The target is a winged helix-turn-helix transcriptional regulator from Cupriavidus.

Target sequence: MVVQKREARAATALITHTLKIVSDGWALMVVAEALAGTCRFGTFQRNIGIATNVLTARLRVLVEHGILEMRSCPDRRDWHEYHLTDKGRALAPVIKALRNWVGQHVENDQALKETGIFTRRR

Starting nanobody, numbered sequentially along the chain: QVQLQESGGGLVQAGGSLRLSCAASAALSDLAWYGWYRQAPGKERAAAAAASYNGRTEAADSVKGRFTISRDNAKNTVYLQMNSLKPEDTAVYYCAAGRWNEDEFAYWGQGTQVTVSS

Every structure and change in binding described here is computed, and none is measured.

Round 1 changes the binder's tryptophan 33 to arginine in CDR1, and glycine 98 to serine and asparagine 101 to aspartate in CDR3. Trp33 rests on target Asp78 and His80, Asn101 rests on Phe41, and Gly98 has no steady partner. The predicted call is much weaker binding than the starting design, which remains the reference. No reliable pose emerges, so contacts cannot single out a cause.

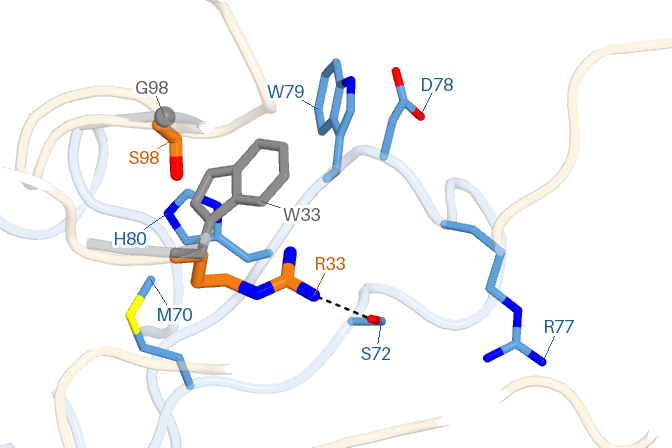
Tryptophan 33 to arginine and glycine 98 to serine near target Asp78 and His80, with old side chains gray, new ones orange and target residues blue. Here and below, any dashes link polar atoms that lie close in one sampled model; some don't hold up in repeat predictions, and the text doesn't count them.

Round 2 takes tryptophan 33 to leucine, serine 52 to phenylalanine and asparagine 101 to glutamine. Ser52, in CDR2, lies against Met70 on a target strand. The set is predicted to impair binding severely, and its placement is uncertain. Phenylalanine may crowd Met70, but its effect is not isolated.

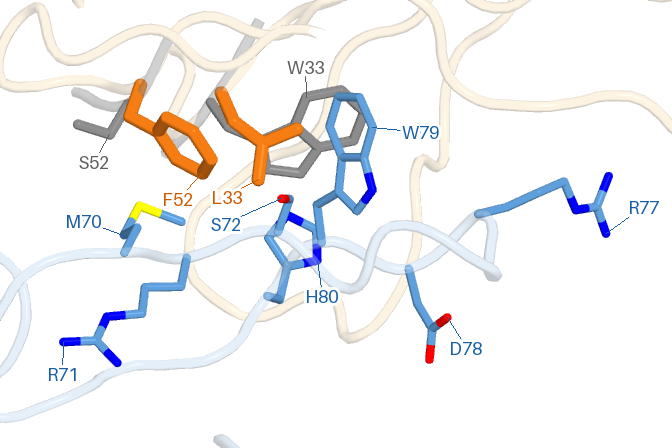
Tryptophan 33 to leucine and serine 52 to phenylalanine near target Met70 and His80.

Round 3 changes serine 29 and alanine 32 to threonine, and tyrosine 53 to phenylalanine. Ser29's backbone and Tyr53 both hydrogen-bond to Arg60 on a target helix, while Ala32 touches Met70. The prediction flags a large affinity loss, with no dependable pose. Removing the tyrosine hydroxyl or adding branched side chains could each contribute.

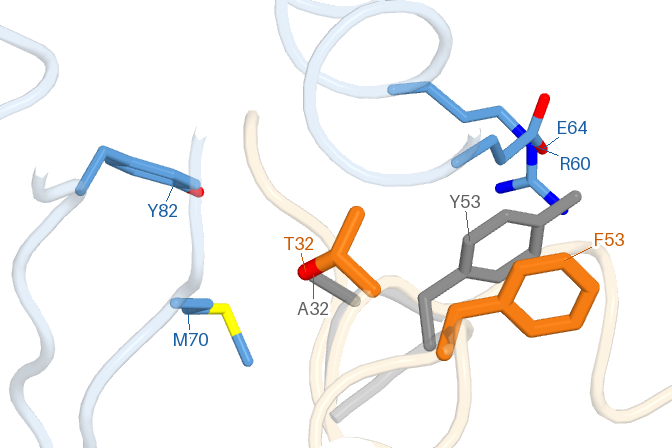
Tyrosine 53 to phenylalanine and alanine 32 to threonine near target Arg60 and Met70.

Round 4 combines aspartate 30 to isoleucine, arginine 56 to histidine, glutamate 58 to threonine and glutamate 102 to tyrosine. On the target, Asp30 grazes Arg60, Arg56 forms a salt bridge with Glu69, Glu58 hydrogen-bonds to Ser72, and Glu102 bonds to the Phe41 and Gly42 backbone. The variant is expected to fall far short of the reference. It finds no settled pose, perhaps because several polar links are disturbed together.

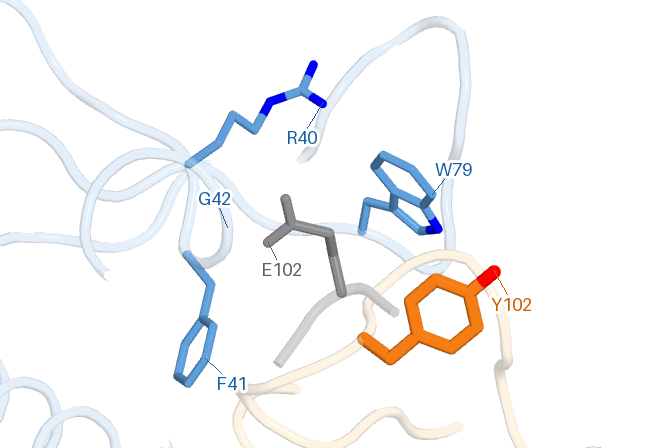
Glutamate 102 to tyrosine, overlaid on the reference pose, near target Arg40, Phe41 and Gly42.

Round 5 looks at asparagine 101 to aspartate alone, where the amide lies against target Phe41. The predicted call is sharply reduced binding, without a trustworthy pose. A charge beside an aromatic ring may be costly in this setting, and this mutation could suffice to explain round 1.

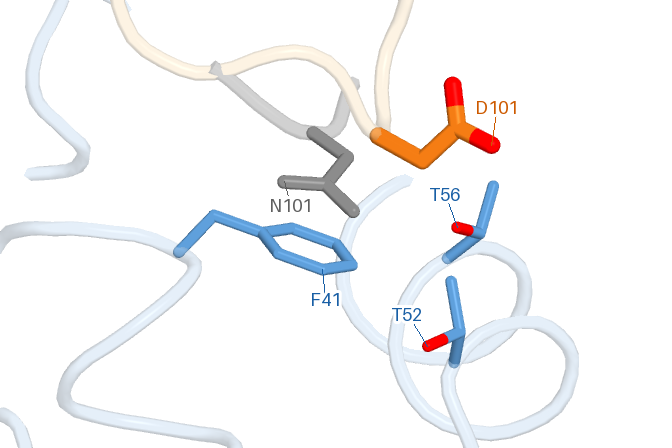
Asparagine 101 to aspartate near target Phe41, Thr52 and Thr56.

Round 6 makes tyrosine 34 to valine, glycine 98 to serine and aspartate 103 to glutamate, all at positions without steady target contacts. The combination is predicted to improve binding and becomes the reference.

The pose shifts. Ser98 hydrogen-bonds to target His80, while Glu103 forms a salt bridge with Arg40, bonds to the Gly42 backbone and pairs backbone to backbone with His80. Val34 makes no steady contact, and binder Trp33 leaves target Asp78 for Met70, Arg71 and Ser72, keeping His80. Glutamate's extra reach plausibly helps, though the three mutations cannot be credited separately.

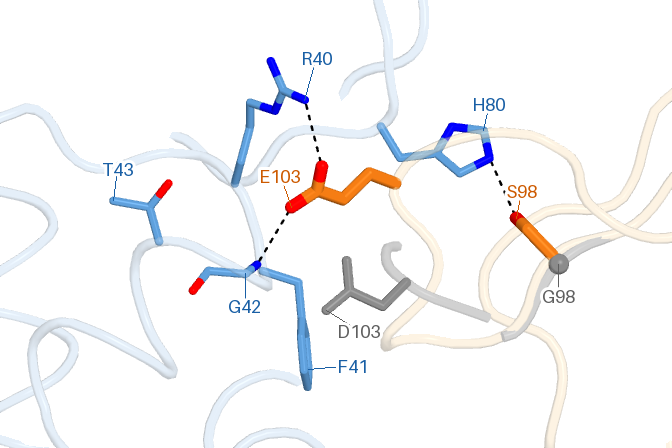
Aspartate 103 to glutamate and glycine 98 to serine near target Arg40, Gly42 and His80, with the earlier binder overlaid on the variant's pose.

Round 7 changes only asparagine 101 to leucine, at a position now touching target Phe41 and Thr52. The model flags a steep affinity loss and cannot place the binder reliably. Leucine might seem a natural partner for phenylalanine, but the site may need a compact polar group.

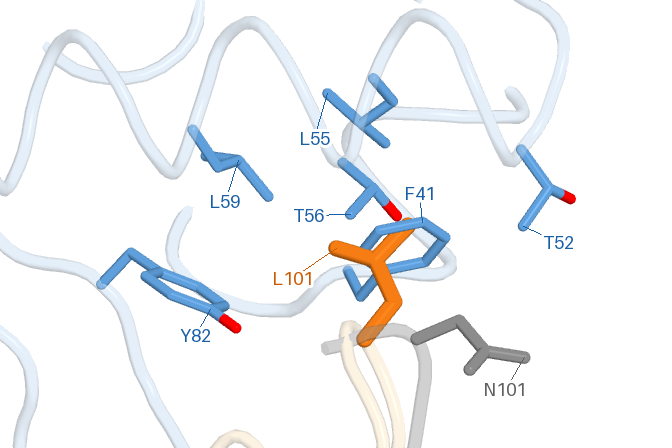
Asparagine 101 to leucine, overlaid on the reference pose, near target Phe41 and Thr52.

Round 8 brings tryptophan 33 to asparagine, serine 98 to threonine and asparagine 101 to isoleucine. Trp33 and Ser98 share target His80, and Asn101 meets Phe41 and Thr52. Binding is expected to fall well below the reference, with no clear pose. A hydrophobic residue at 101 echoes round 7, although shrinking residue 33 may also matter.

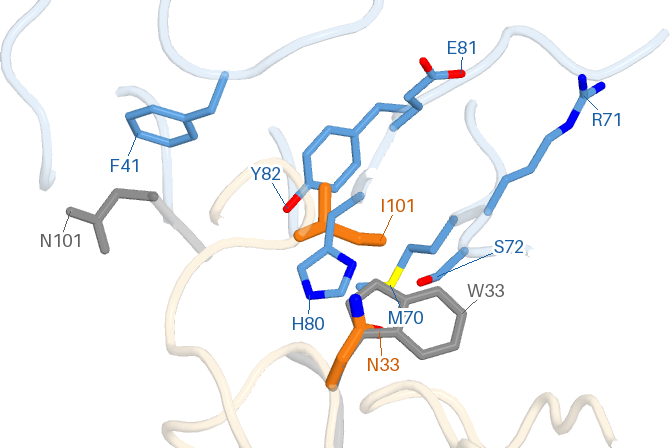
Asparagine 101 to isoleucine and tryptophan 33 to asparagine, overlaid on the reference pose, near target Phe41, Met70 and His80.

Round 9 turns serine 29, tryptophan 33 and glutamate 103 to leucine, and serine 98 to arginine. Ser29 contacts target Arg60, the other three meet His80, and Glu103 also holds Arg40 and Gly42. The predicted call is greatly weakened binding, and the pose is unresolved. Leucine cannot reproduce glutamate's polar side-chain bonds, one of several possible causes.

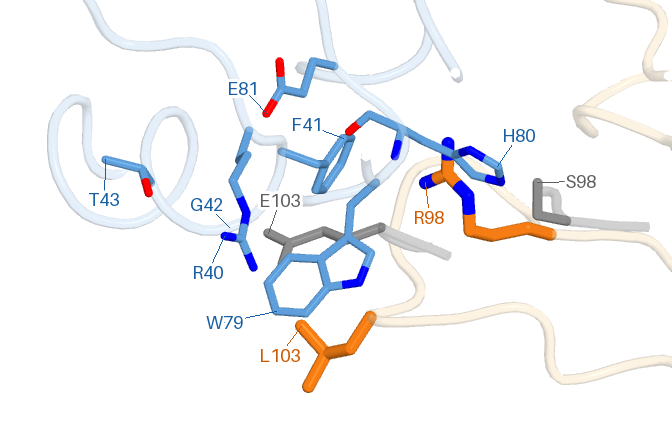
Glutamate 103 to leucine and serine 98 to arginine, overlaid on the reference pose, near target Arg40, Gly42 and His80.

Round 10 tries tryptophan 33 to arginine, glutamate 104 to glycine and phenylalanine 105 to tyrosine. Trp33 covers the target strands, Glu104 brushes His80, and Phe105 rests on His80 and bonds to it through the backbone. The set is predicted to impair binding.

Arg33 hydrogen-bonds to target Ser72 and His80, Gly104 makes only glancing contacts, and Tyr105's backbone bonds to Asp78 instead of His80. Binder Ser29 loses target Arg60. The displaced backbone bond, or glycine's flexibility, may outweigh the new links.

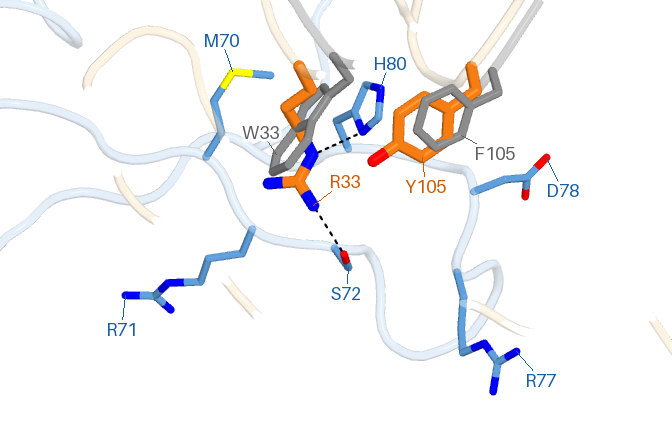
Tryptophan 33 to arginine and phenylalanine 105 to tyrosine near target Ser72, Asp78 and His80.

Round 11 combines serine 52 to arginine, glutamate 58 to aspartate, asparagine 101 to glycine and phenylalanine 105 to leucine. The old residues touch target Met70, Ser72 and Pro74, Phe41 and Thr52, and His80, respectively. The prediction flags a major affinity loss. With no credible pose and changes across the interface, the cause stays open.

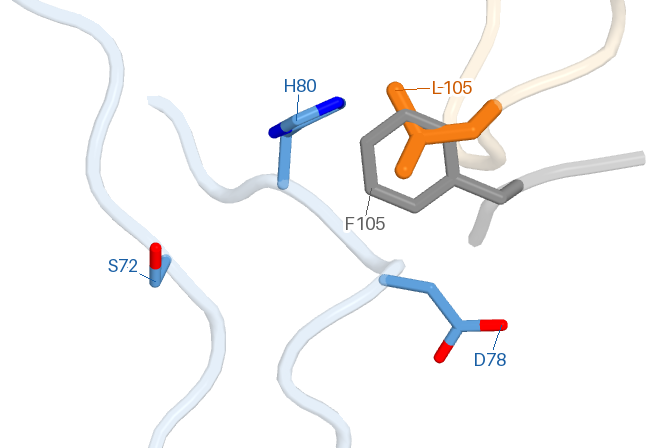
Phenylalanine 105 to leucine near target Ser72, Asp78 and His80.

Round 12 isolates serine 98 to leucine, replacing the residue that hydrogen-bonds to target His80. The variant is expected to fall short of the reference. Leu98 lies against His80 without that bond, and binder Glu58 loses its bond to the target's Ser72 backbone. A small hydroxyl appears to suit this histidine better than hydrophobic bulk.

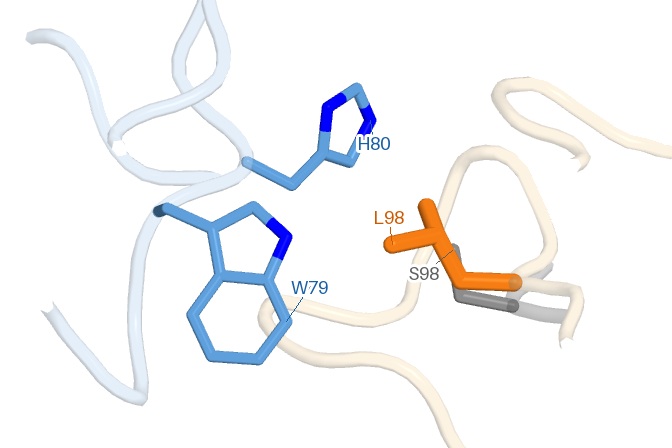
Serine 98 to leucine near target Trp79 and His80.

Round 13 looks at tryptophan 33 to arginine, glutamate 103 to aspartate and phenylalanine 105 to proline. All three old residues meet target His80, and Glu103 also reaches Arg40 and Gly42. The predicted call is much poorer binding.

Arg33 bonds to target Ser72. Asp103 keeps the backbone pairing with His80 but loses Arg40 and Gly42, while Pro105 touches only Asp78. Aspartate is probably too short, and proline has neither an aromatic ring nor a backbone NH to offer.

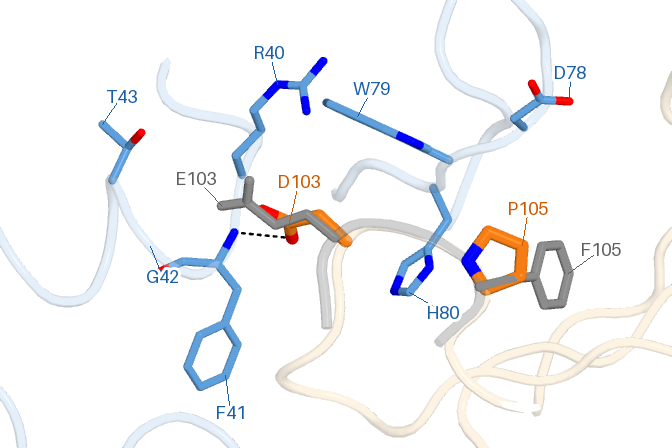
Glutamate 103 to aspartate and phenylalanine 105 to proline near target Arg40, Gly42, Asp78 and His80.

Round 14 makes tryptophan 33 to serine, asparagine 54 to aspartate, arginine 56 to lysine and glutamate 58 to glutamine. Trp33, Arg56 and Glu58 line the target strand from Glu69 to Ser72, and Asn54 skims Val63 and Met70. The group is predicted to impair binding heavily.

Lys56 keeps the salt bridge to target Glu69 but loses the Met70 backbone, which Asp54 picks up, and Gln58 bonds to Ser72. Ser33 scarcely reaches His80, and binder residues 103 and 105 lose their backbone bonds to it. Emptying position 33 may loosen the neighbouring CDR3.

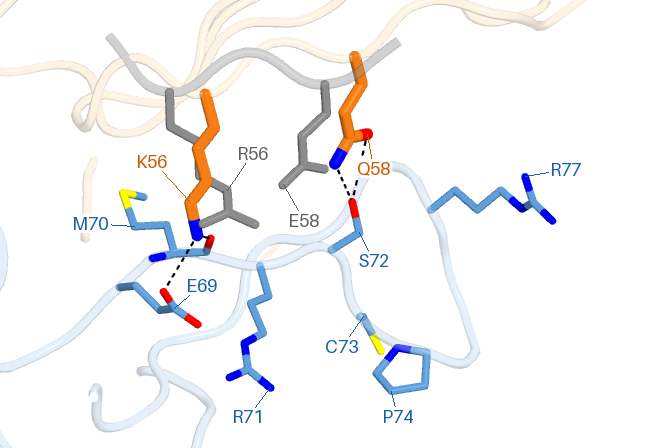
Glutamate 58 to glutamine and arginine 56 to lysine near target Glu69, Met70 and Ser72.

Round 15 changes only glutamate 104 to glutamine, where the old side chain just brushes target His80. The prediction flags an affinity gain, and this variant becomes the reference. Gln104 hydrogen-bonds to the backbone of Arg77 in a target loop and rests on Trp79. The amide can donate a hydrogen bond, and dropping the charge likely helps near target Asp78.

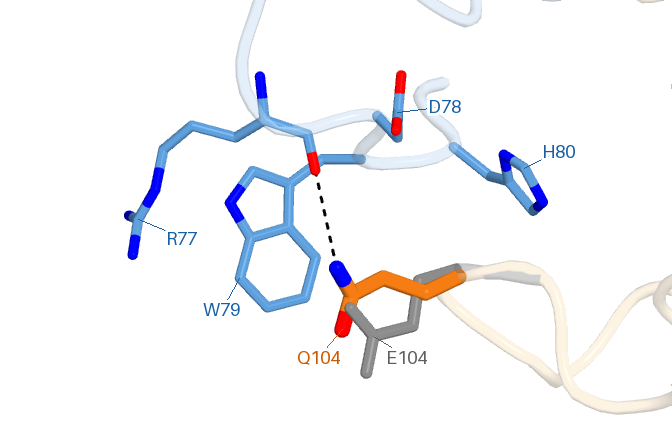
Glutamate 104 to glutamine near target Arg77, Asp78 and Trp79.

Round 16 takes tyrosine 53 to arginine, asparagine 54 to tyrosine, glutamate 58 to aspartate and glutamine 104 to methionine. On the target, Tyr53 now bonds to Glu64 beside Arg60, Asn54 grazes Val63 and Met70, Glu58 holds Ser72, and Gln104 holds Arg77. The variant is expected to trail the reference by a wide margin and has no convincing pose. Methionine's lack of an amide and arginine's nearness to Arg60 are both possible causes.

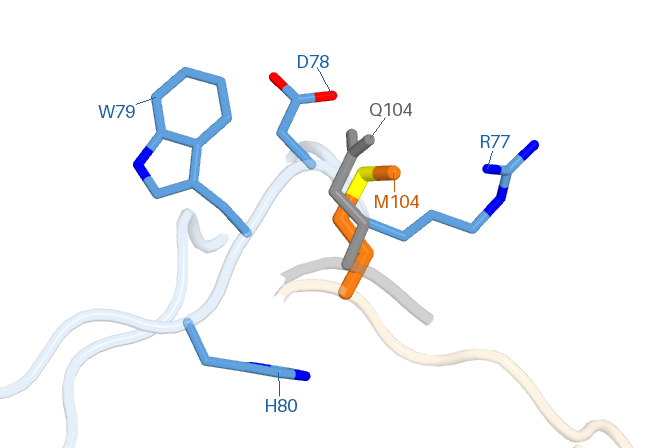
Glutamine 104 to methionine near target Arg77 and Trp79.

Round 17 looks at tryptophan 33 to arginine, asparagine 54 to glycine, asparagine 101 to aspartate and phenylalanine 105 to tryptophan. Trp33 spans the target strands, Asn54 makes little contact, Asn101 touches Phe41 and Thr52, and Phe105 lies on His80. The predicted call is enhanced binding, making this the reference.

Arg33 keeps contact with target Met70 and Arg71 and hydrogen-bonds to Ser72 and His80. Trp105 covers Asp78 and His80, with a backbone bond to the latter. Gly54 has no steady partner, but nearby Ser52 gains a bond to the target's Met70 backbone. Asp101 touches what asparagine did, so contacts do not explain why it is tolerated here and not in round 5. Arg33 also appeared in weaker variants, suggesting that its value depends on its neighbours.

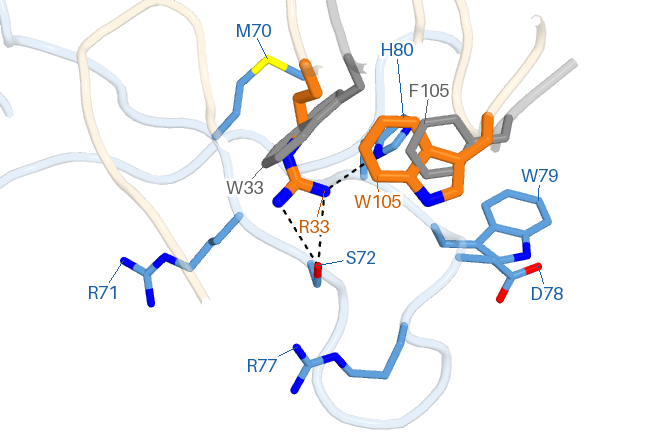
Tryptophan 33 to arginine and phenylalanine 105 to tryptophan near target Ser72, Asp78 and His80.

Round 18 combines arginine 33 to phenylalanine, tryptophan 100 to glutamine, aspartate 101 to valine and glutamate 102 to isoleucine. Trp100 nestles among target Thr56, Leu59, Arg60, Val63, Met70 and Tyr82. Arg33 bonds to Ser72 and His80, Asp101 meets Phe41 and Thr52, and Glu102 now only grazes His80. The set is predicted to impair binding drastically, leaving no reliable pose. Losing the large ring from that mostly hydrophobic patch is a likely contributor, as is valine at 101.

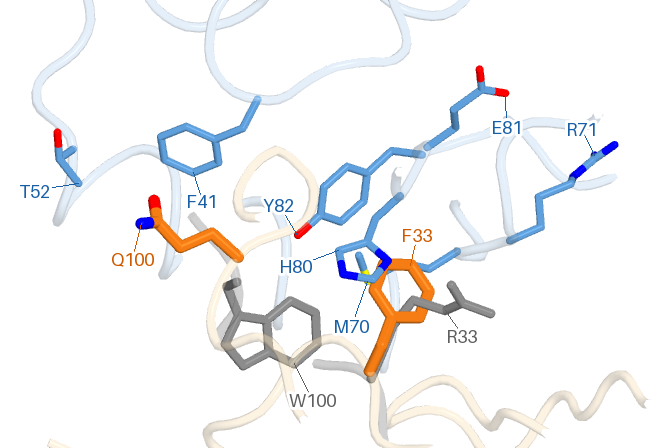
Tryptophan 100 to glutamine and arginine 33 to phenylalanine, overlaid on the reference pose, near target Met70, His80 and Tyr82.

The best design is the round 17 variant, which carries forward rounds 6 and 15. It has a confidently modelled interface and is predicted to bind far better than the start.

Its sequence is: QVQLQESGGGLVQAGGSLRLSCAASAALSDLARVGWYRQAPGKERAAAAAASYGGRTEAADSVKGRFTISRDNAKNTVYLQMNSLKPEDTAVYYCAASRWDEEQWAYWGQGTQVTVSS

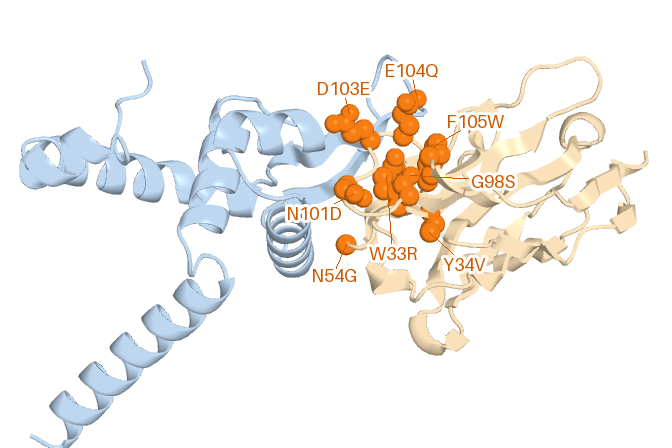
The final complex, with the target pale blue, the binder pale orange and side chains that differ from the start as orange spheres.

The predictions favor a large aromatic at binder position 100, between the target's Thr56–Val63 helix and Met70 and Tyr82, although Trp100 is never changed alone. Around target His80 they favor a small hydroxyl at 98, a large side chain at 33 (arginine in the best design), an aromatic at 105, and backbone hydrogen bonds from 103 and 105. Position 103 appears to need glutamate's reach to Gly42, while its salt bridge to Arg40 is absent from the final model. Position 104 prefers a neutral amide beside Asp78 and Trp79.

At the edges, the best design pairs binder Asp30 with target Arg60, Tyr53 with Glu64, Arg56 with Glu69 and Glu58 with Ser72, none tested singly. Position 101 is best kept compact and polar, with aspartate tolerated only in the final combination. The predictions argue against leucine at 98 and hydrophobic residues at 101 and, less directly, against small residues at 33 and proline at 105.